# Shaping a minibinder for a bacterial toxin

Our target is a toxin from Gammaproteobacteria.

Here is its sequence: MSNSNGNTKFYLKKHARSDIAQIRSYTIKNWGDAQWQIYKQYLLQKFQNLANNPDIGITIDEISPNAFKFPLNEHVIYYLRRNKDIVIVGVLSASMSPEKHLRRKQDVIDETNG

And here is our starting minibinder, 66 residues long: HIKELAKLNIGGNLYFILRDGEDIYLSVISNGSPPSKKEIKEVDDVFFEKAEELQKEEEEEEEEEQ

Folding the sequences together gives this model.
């Protein structure tokens, strides 16, 4: 049983990189660079935590049991669990429109189907 | 194809920051004591630095000149 593995990793997809760049810009504009440095570390820690224990997320209905979301106070992380890693597909503000959240869910589905 | 963007050897752990096409990822080979908070922050800082560099490259490539 491999609930913990010593070779943990995660992929950050292009859409997720773009989401993070928007968070950076918004955070720096409203609260400055120091706050972004703190939040950046927080986000990366969450990605590593999910890679280490992917089952703590919430399964996205009607899809693969390997498609998940993980709500934070400010954002929702969308990811796909694979055999030895996870694929971070999106990081959307919790206040973003339901349409954008549905699109990221579809992006996770698209990664599952290949 | 996979390209190495950075390699860090911290606290007996080997961290690779890798590019796979348009994606970036972190791979770790753990063979020692758990890293300190400071060492983890160092890895995190380099990872986001590389991610920001890739994002900037893509934005510059997508710009058009008049």
């Amino acid at each position: 049983m491999s609930n913990s593995n010593g070779n943990t990793k995660f992929y950050l997809k292009k859409h997720a990189r773009s989401d993070i760049a928007q968070i950076r810009s918004y955070t720096i504009k409203n609260w400055g660079d120091a706050q972004w440095q703190i939040y950046k570390q927080y986000l990366l820690q969450k990605f590593q935590n999910l890679a280490n224990n992917p089952d703590i997320g919430i399964t996205i209905d009607e899809i693969s049991p390997n498609a998940f979301k993980f709500p934070l106070n400010e954002h929702v992380i969308y990811y796909l669990r694979r055999n030895k890693d996870i694929v971070i597909v999106g990081v959307l503000s919790a206040s973003m429109s339901p349409e954008k959240h549905l699109r990221r869910k579809q992006d996770v589905i698209d990664e599952t189907n290949g | 194809h996979i390209k190495e963007l950075a390699k860090l050897n911290i606290g007996g752990n080997l961290y690779f920051i890798l590019r796979d096409g348009e994606d970036i990822y972190l791979s770790v080979i753990s063979n020692g004591s758990p890293p300190s908070k400071k060492e983890i922050k160092e890895v995190d800082d380099v990872f986001f630095e590389k991610a920001e560099e890739l994002q900037k490259e893509e934005e510059e490539e997508e710009e058009e000149e008049q």

Every structure and binding effect we discuss is inferred by computation, and none has been measured.

## 1. L26Q+F48D

We begin with two hydrophobic binder residues. L26, on a strand, lies against target F10 and Q48, while F48, on the helix, meets target I20, K40 and L44. Make both polar, and computed binding goes down. No reliable bound arrangement emerges. Lost hydrophobic packing is a likely cause, and the starting design remains our reference.

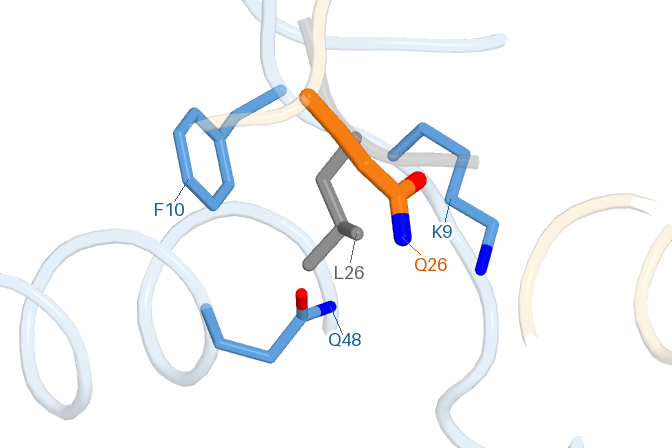
L26Q near target K9, F10 and Q48, with the old side chain gray, the new one orange and target residues blue. These views use one predicted model apiece and draw its polar contacts as dashes; a bond that most other predictions lack is treated as absent in the text.

## 2. E58Q

Binder E58 sits on the helix, touching target K14 and forming a salt bridge with R17. Glutamine keeps its shape without the charge, and computed binding stays about level. Q58 hydrogen-bonds to R17, and binder A51 now touches that arginine too, so the salt bridge seems dispensable. We keep the reference.

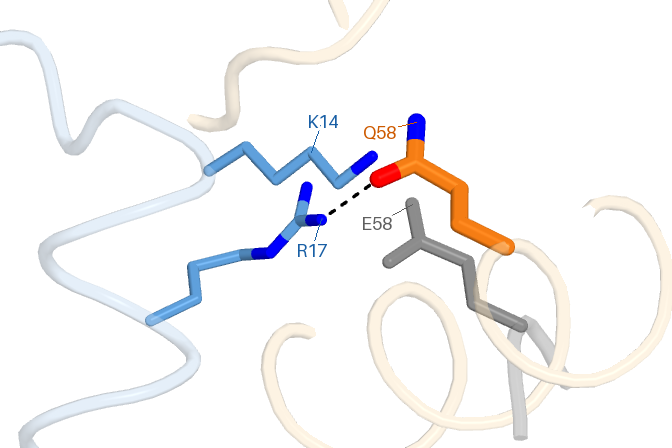
E58Q beside target K14 and R17.

## 3. D44E+E52W

On the same helix, D44 touches target L44 and hydrogen-bonds to Q48, while binder E52 pairs with target R24. Lengthen the first, make the second aromatic, and we expect a weaker binder. Its placement is uncertain. Tryptophan cannot keep the salt bridge, but either change could be responsible.

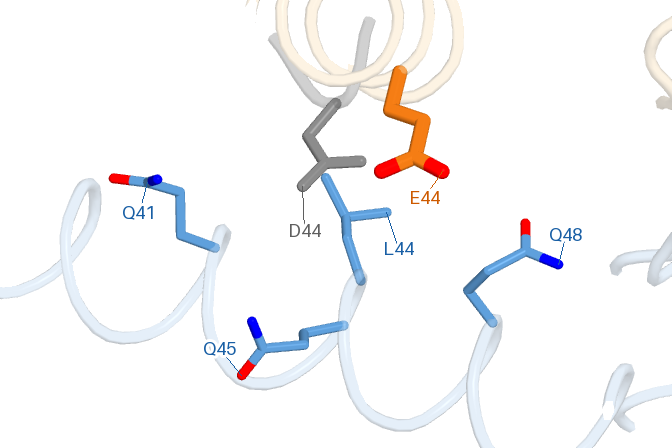
D44E among target Q41, L44, Q45 and Q48.

## 4. I24V+E58D

What if we shorten two side chains by a carbon each? Binder I24 pairs its strand backbone with target L12 and touches L12 and R17; binder E58 also reaches R17. Computed binding falls, leaving no trustworthy model of the complex. The shorter groups may fit less snugly around R17, though we cannot separate their effects.

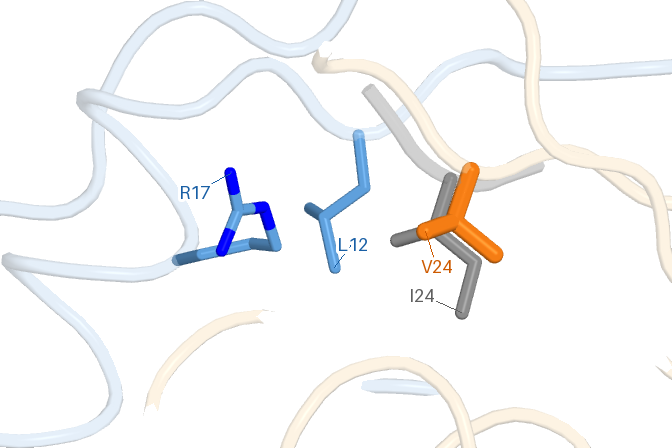
I24V next to target L12 and R17.

## 5. F47N+E52I

From the binder helix, F47 nestles against target F10, L12 and L44, and E52 meets the charge of target R24. With asparagine and isoleucine in their places, the design is expected to bind more weakly. The new contacts are unclear, but giving up aromatic packing, a salt bridge or both could account for it.

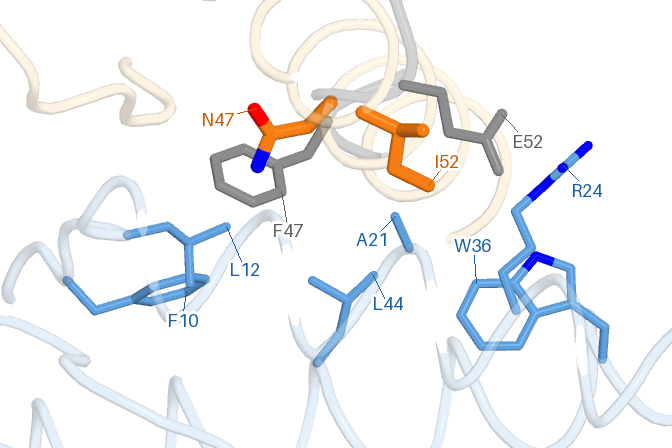
F47N+E52I with target residues including F10, L12, R24 and L44.

## 6. Y25I

Back on the binder strand, Y25 lies across target K9 and Y11. Put isoleucine there, and computed binding goes up sharply. I25 keeps both neighbours, binder V28 gains a backbone hydrogen bond to target T8, and binder D44 loses its bond to target Q48. Beta-branched residues suit strands, so isoleucine may help extend the pairing between the chains. This becomes our reference.

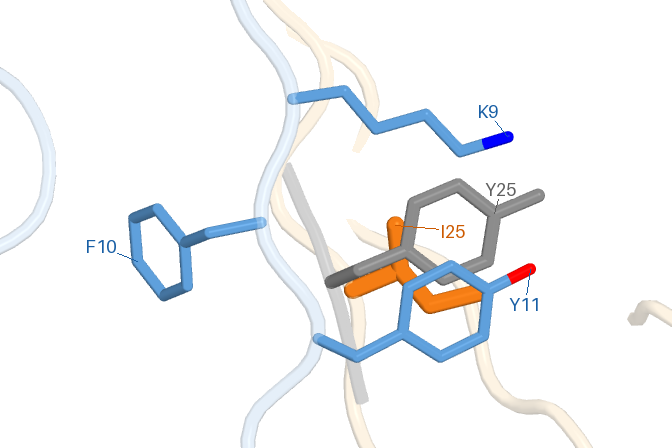
Y25I opposite target K9, F10 and Y11.

## 7. Y15E+E58H

Y15, on the binder's second strand, only grazes target Q48, while binder E58 contacts target K14 and R17. Substituting glutamate and histidine gives what is expected to be a much weaker binder, with no dependable docking position. Since neutral glutamine is tolerated at 58, charge loss alone is a poor explanation. Histidine's shape or the missing tyrosine may matter more.

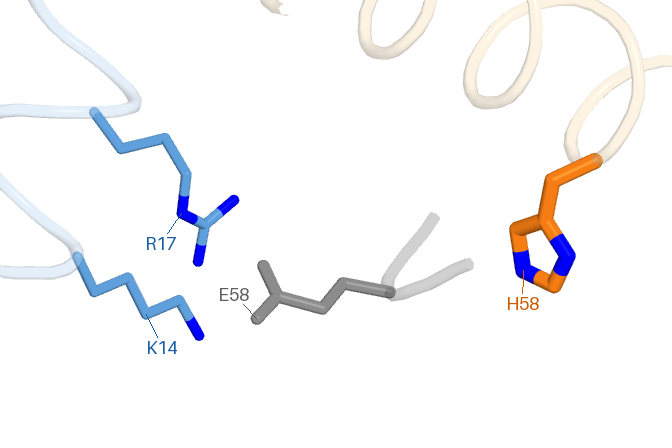
E58H laid onto the earlier design's pose, near target K14 and R17.

## 8. K37L+V43E

Neither K37 nor V43, both on the binder helix, touches the target consistently. We remove a charge from one and add a charge to the other. Computed binding drops steeply, and the complex cannot be modelled with confidence. The contacts do not explain this; perhaps the binder's own fold suffers.

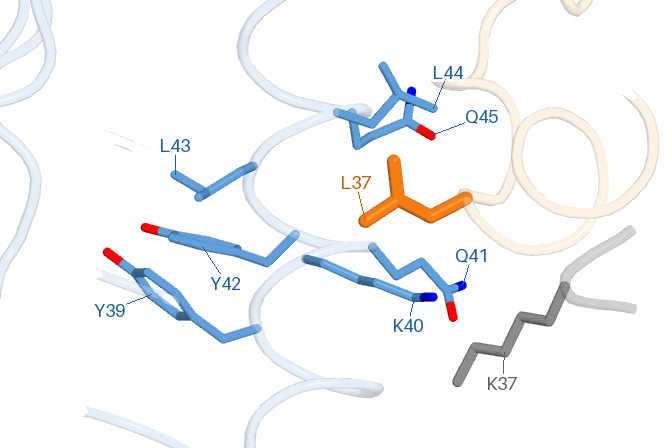
K37L laid onto the earlier design's pose, with target Y39 through Q45.

## 9. D20E+E58S

Binder D20, on the second strand, just brushes target Y11. We lengthen it and trade binder E58, the salt-bridge partner of target R17, for serine. This design is expected to be a stronger binder. E20 now hydrogen-bonds to Y11, presumably through its longer reach, while S58 and the backbone of binder L54 hydrogen-bond to R17. Either change may help, and both enter the reference.

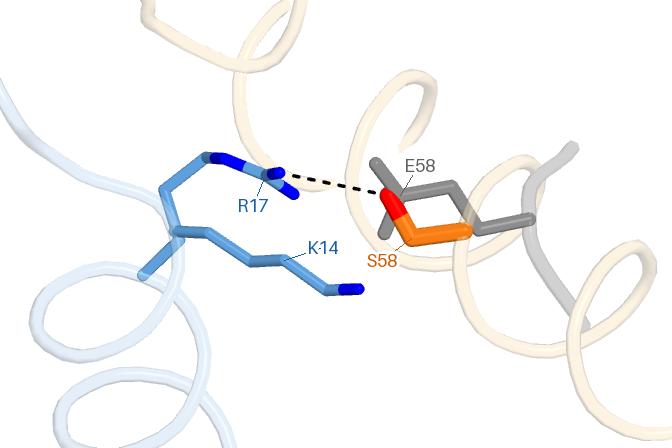
E58S alongside target K14 and R17.

## 10. S30I

In a binder loop, S30 shares a backbone hydrogen bond with target G6. With isoleucine here, computed binding goes down. That bond gives way to a glancing contact, and binder D44 loses a salt bridge to target K40. A bulky, branched side chain may keep the loop from approaching closely.

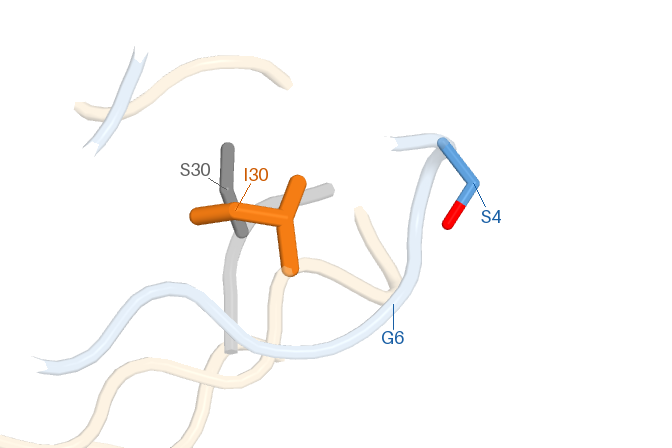
S30I near target S4 and G6.

## 11. D23L+L54I

On the binder strand, D23 forms a salt bridge with target K13. On the helix, L54 rests against target R17 and bonds to it through the backbone. Change both, and we expect a far weaker binder, whose position is unresolved. Leucine cannot complement K13, and isoleucine may suit the helix less well.

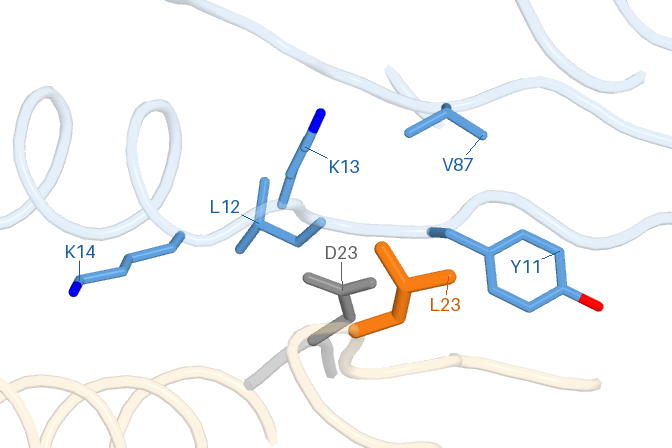
D23L with target Y11 through K14, and V87.

## 12. N31Q+F47I

Binder loop residue N31 has no lasting target contact, whereas F47 covers target F10, L12 and L44. Both changes preserve polarity, so what happens? Computed binding falls a long way. Q31 stays free, I47 scarcely reaches F10 and L44, and the binder strand loses packing against target K9 and L12, despite new helix contacts elsewhere. The missing ring is the likelier cause, though it is not tested alone.

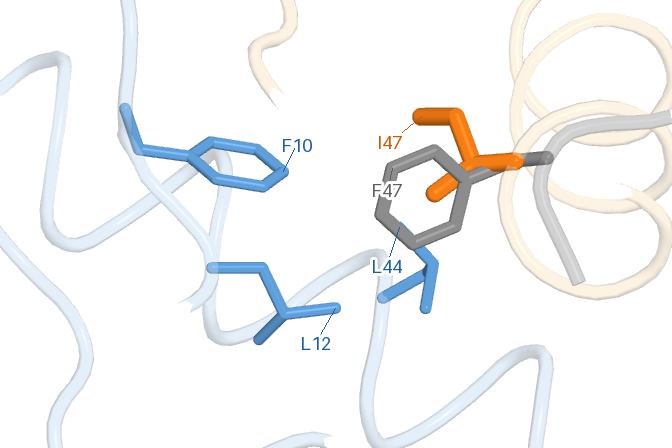
F47I facing target F10, L12 and L44.

## 13. D45E+F48E

Binder D45 pairs with target K40, and a helical turn away, F48 lies against target I20, K40 and L44. With glutamate at both positions, the design is expected to bind much more weakly. We have no reliable structure to inspect, but putting a charge against that hydrophobic patch is probably costly.

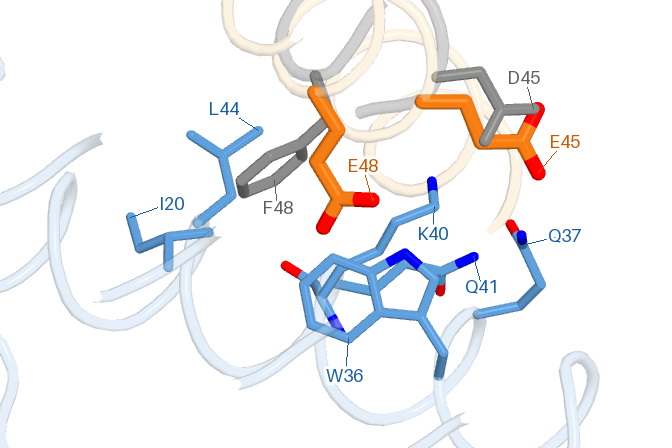
D45E+F48E laid onto the earlier design's pose, with target residues including I20, K40 and L44.

## 14. D23N

Now we change only binder D23, the partner of target K13, to its neutral counterpart. Computed binding declines. N23 still touches K13 and hydrogen-bonds to the backbone of target K14, but the salt bridge is gone, as is binder L54's backbone bond to target R17. With shape nearly unchanged, this suggests the negative charge matters.

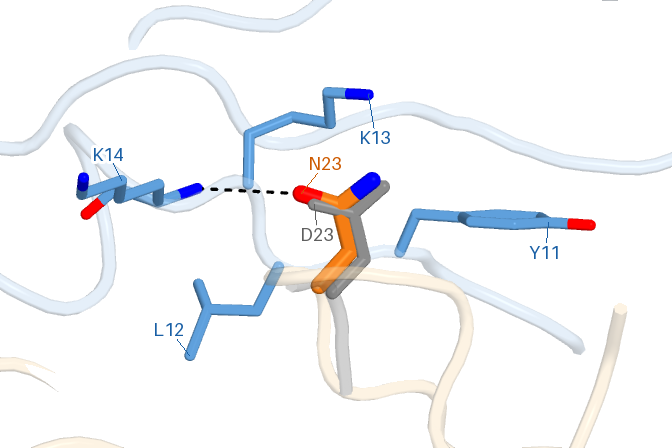
D23N beside target Y11, L12, K13 and K14.

## 15. G32L+L54E

Binder G32, in a loop, skims target N3 and S4, while binder L54 leans on target R17. We enlarge the glycine and offer the arginine an acid. Computed binding goes down heavily, and no clear binding geometry emerges. The loop may need glycine's flexibility, or R17 may favor a hydrophobic neighbour here.

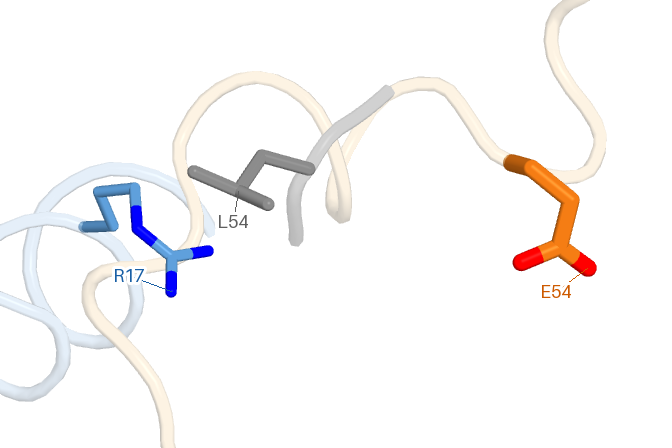
L54E laid onto the earlier design's pose, next to target R17.

## 16. F48L+S58A

Here we trim binder F48, which touches target I20, K40 and L44, and remove the hydroxyl of binder S58, a hydrogen-bond partner of target R17. The result is expected to be a much weaker binder. L48 touches target W36, K40 and L44 but misses I20, and A58 hardly meets R17, though binder A51 now does. Binder D44 also loses its hold on target K40 and Q41. Poorer packing and the missing hydrogen bond could both contribute.

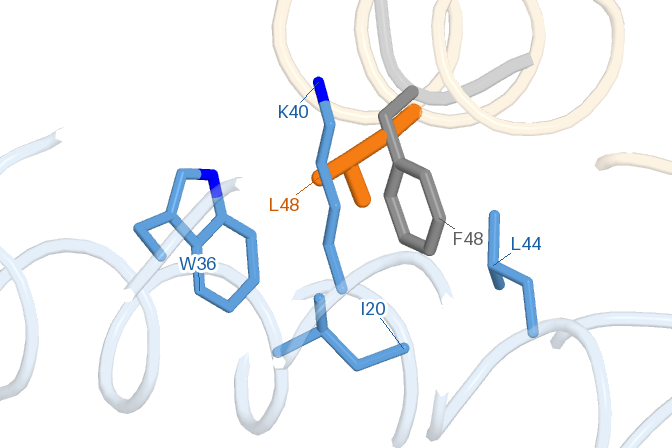
F48L among target I20, W36, K40 and L44.

## 17. I25Q

We return to binder I25, lying over target K9 and Y11, and try glutamine. Computed binding drops markedly. Q25 keeps both contacts and even adds a hydrogen bond to Y11, while binder D44 loses its salt bridge to target K40. Tyrosine, isoleucine and glutamine all touch the same neighbours, so isoleucine's advantage may lie in how it supports the strand.

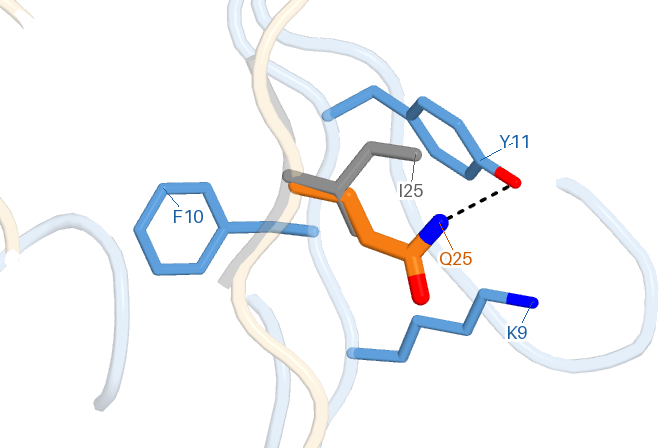
I25Q across from target K9, F10 and Y11.

## 18. K3E+D44S

K3, on the binder's first strand, makes no persistent target contact. Binder D44 touches target K40, Q41 and L44, with a salt bridge to K40. Reverse the first charge, remove the second, and computed binding goes up. S44 still touches Q41 and L44, and binder V43 now meets L44 too. Serine may let the helix settle closer, or E3 may complement the target's basic residues from afar. Both changes are kept.

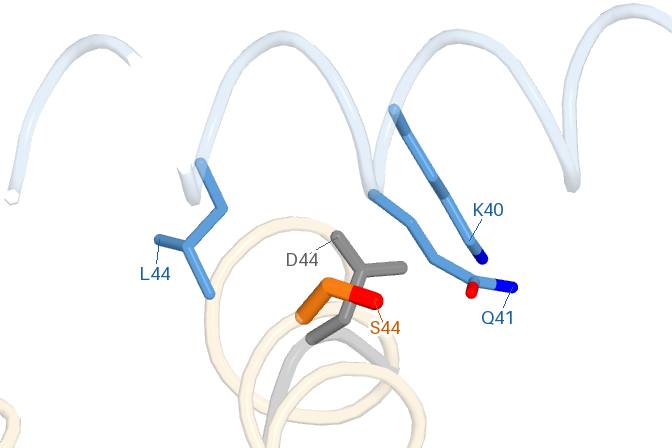
D44S near target K40, Q41 and L44.

## What this target wants

Design 18 is our best overall. It carries K3E+D20E+Y25I+D44S+E58S and is expected to be a far stronger binder than the starting design.

Here is its sequence: HIEELAKLNIGGNLYFILREGEDIILSVISNGSPPSKKEIKEVSDVFFEKAEELQKESEEEEEEEQ

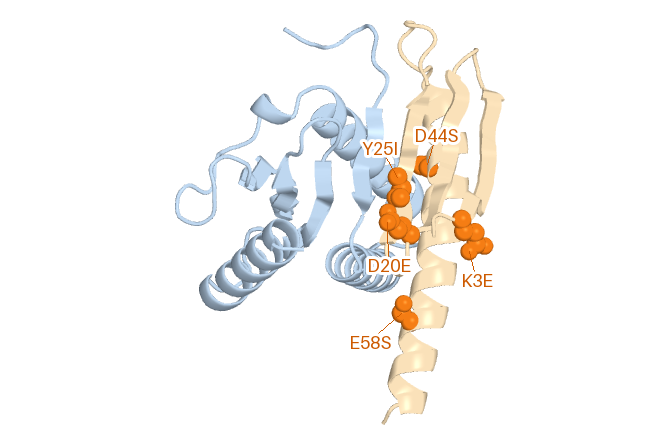
The whole final complex, with the target pale blue, the binder pale orange and side chains that differ from the start as orange spheres.

So what do the predictions favor? First, a binder strand whose backbone at 24, 26 and 28 pairs with target L12, F10 and T8. Single changes give our clearest evidence along this edge: isoleucine over tyrosine or glutamine at binder position 25, a negative charge at 23 facing target K13, and small serine over isoleucine at binder position 30.

Second, they favor phenylalanines at binder positions 47 and 48, covering target F10, L12, I20 and L44. Every design with a smaller or polar replacement loses computed binding, although each also carries another change. The same caveat applies to keeping binder I24, L26 and L54.

Finally, they favor a polar rim. In the final model, binder E22 and E62 pair with target K14, binder D45 with target K40, and binder E52 with target R24, while binder Q55 and S58 hydrogen-bond to target R17. Serine serves at binder positions 44 and 58, so some salt bridges appear expendable. What the predictions discourage is thinning the hydrophobic centre, neutralizing position 23, or trading the branched side chain at 25 for an extra hydrogen bond.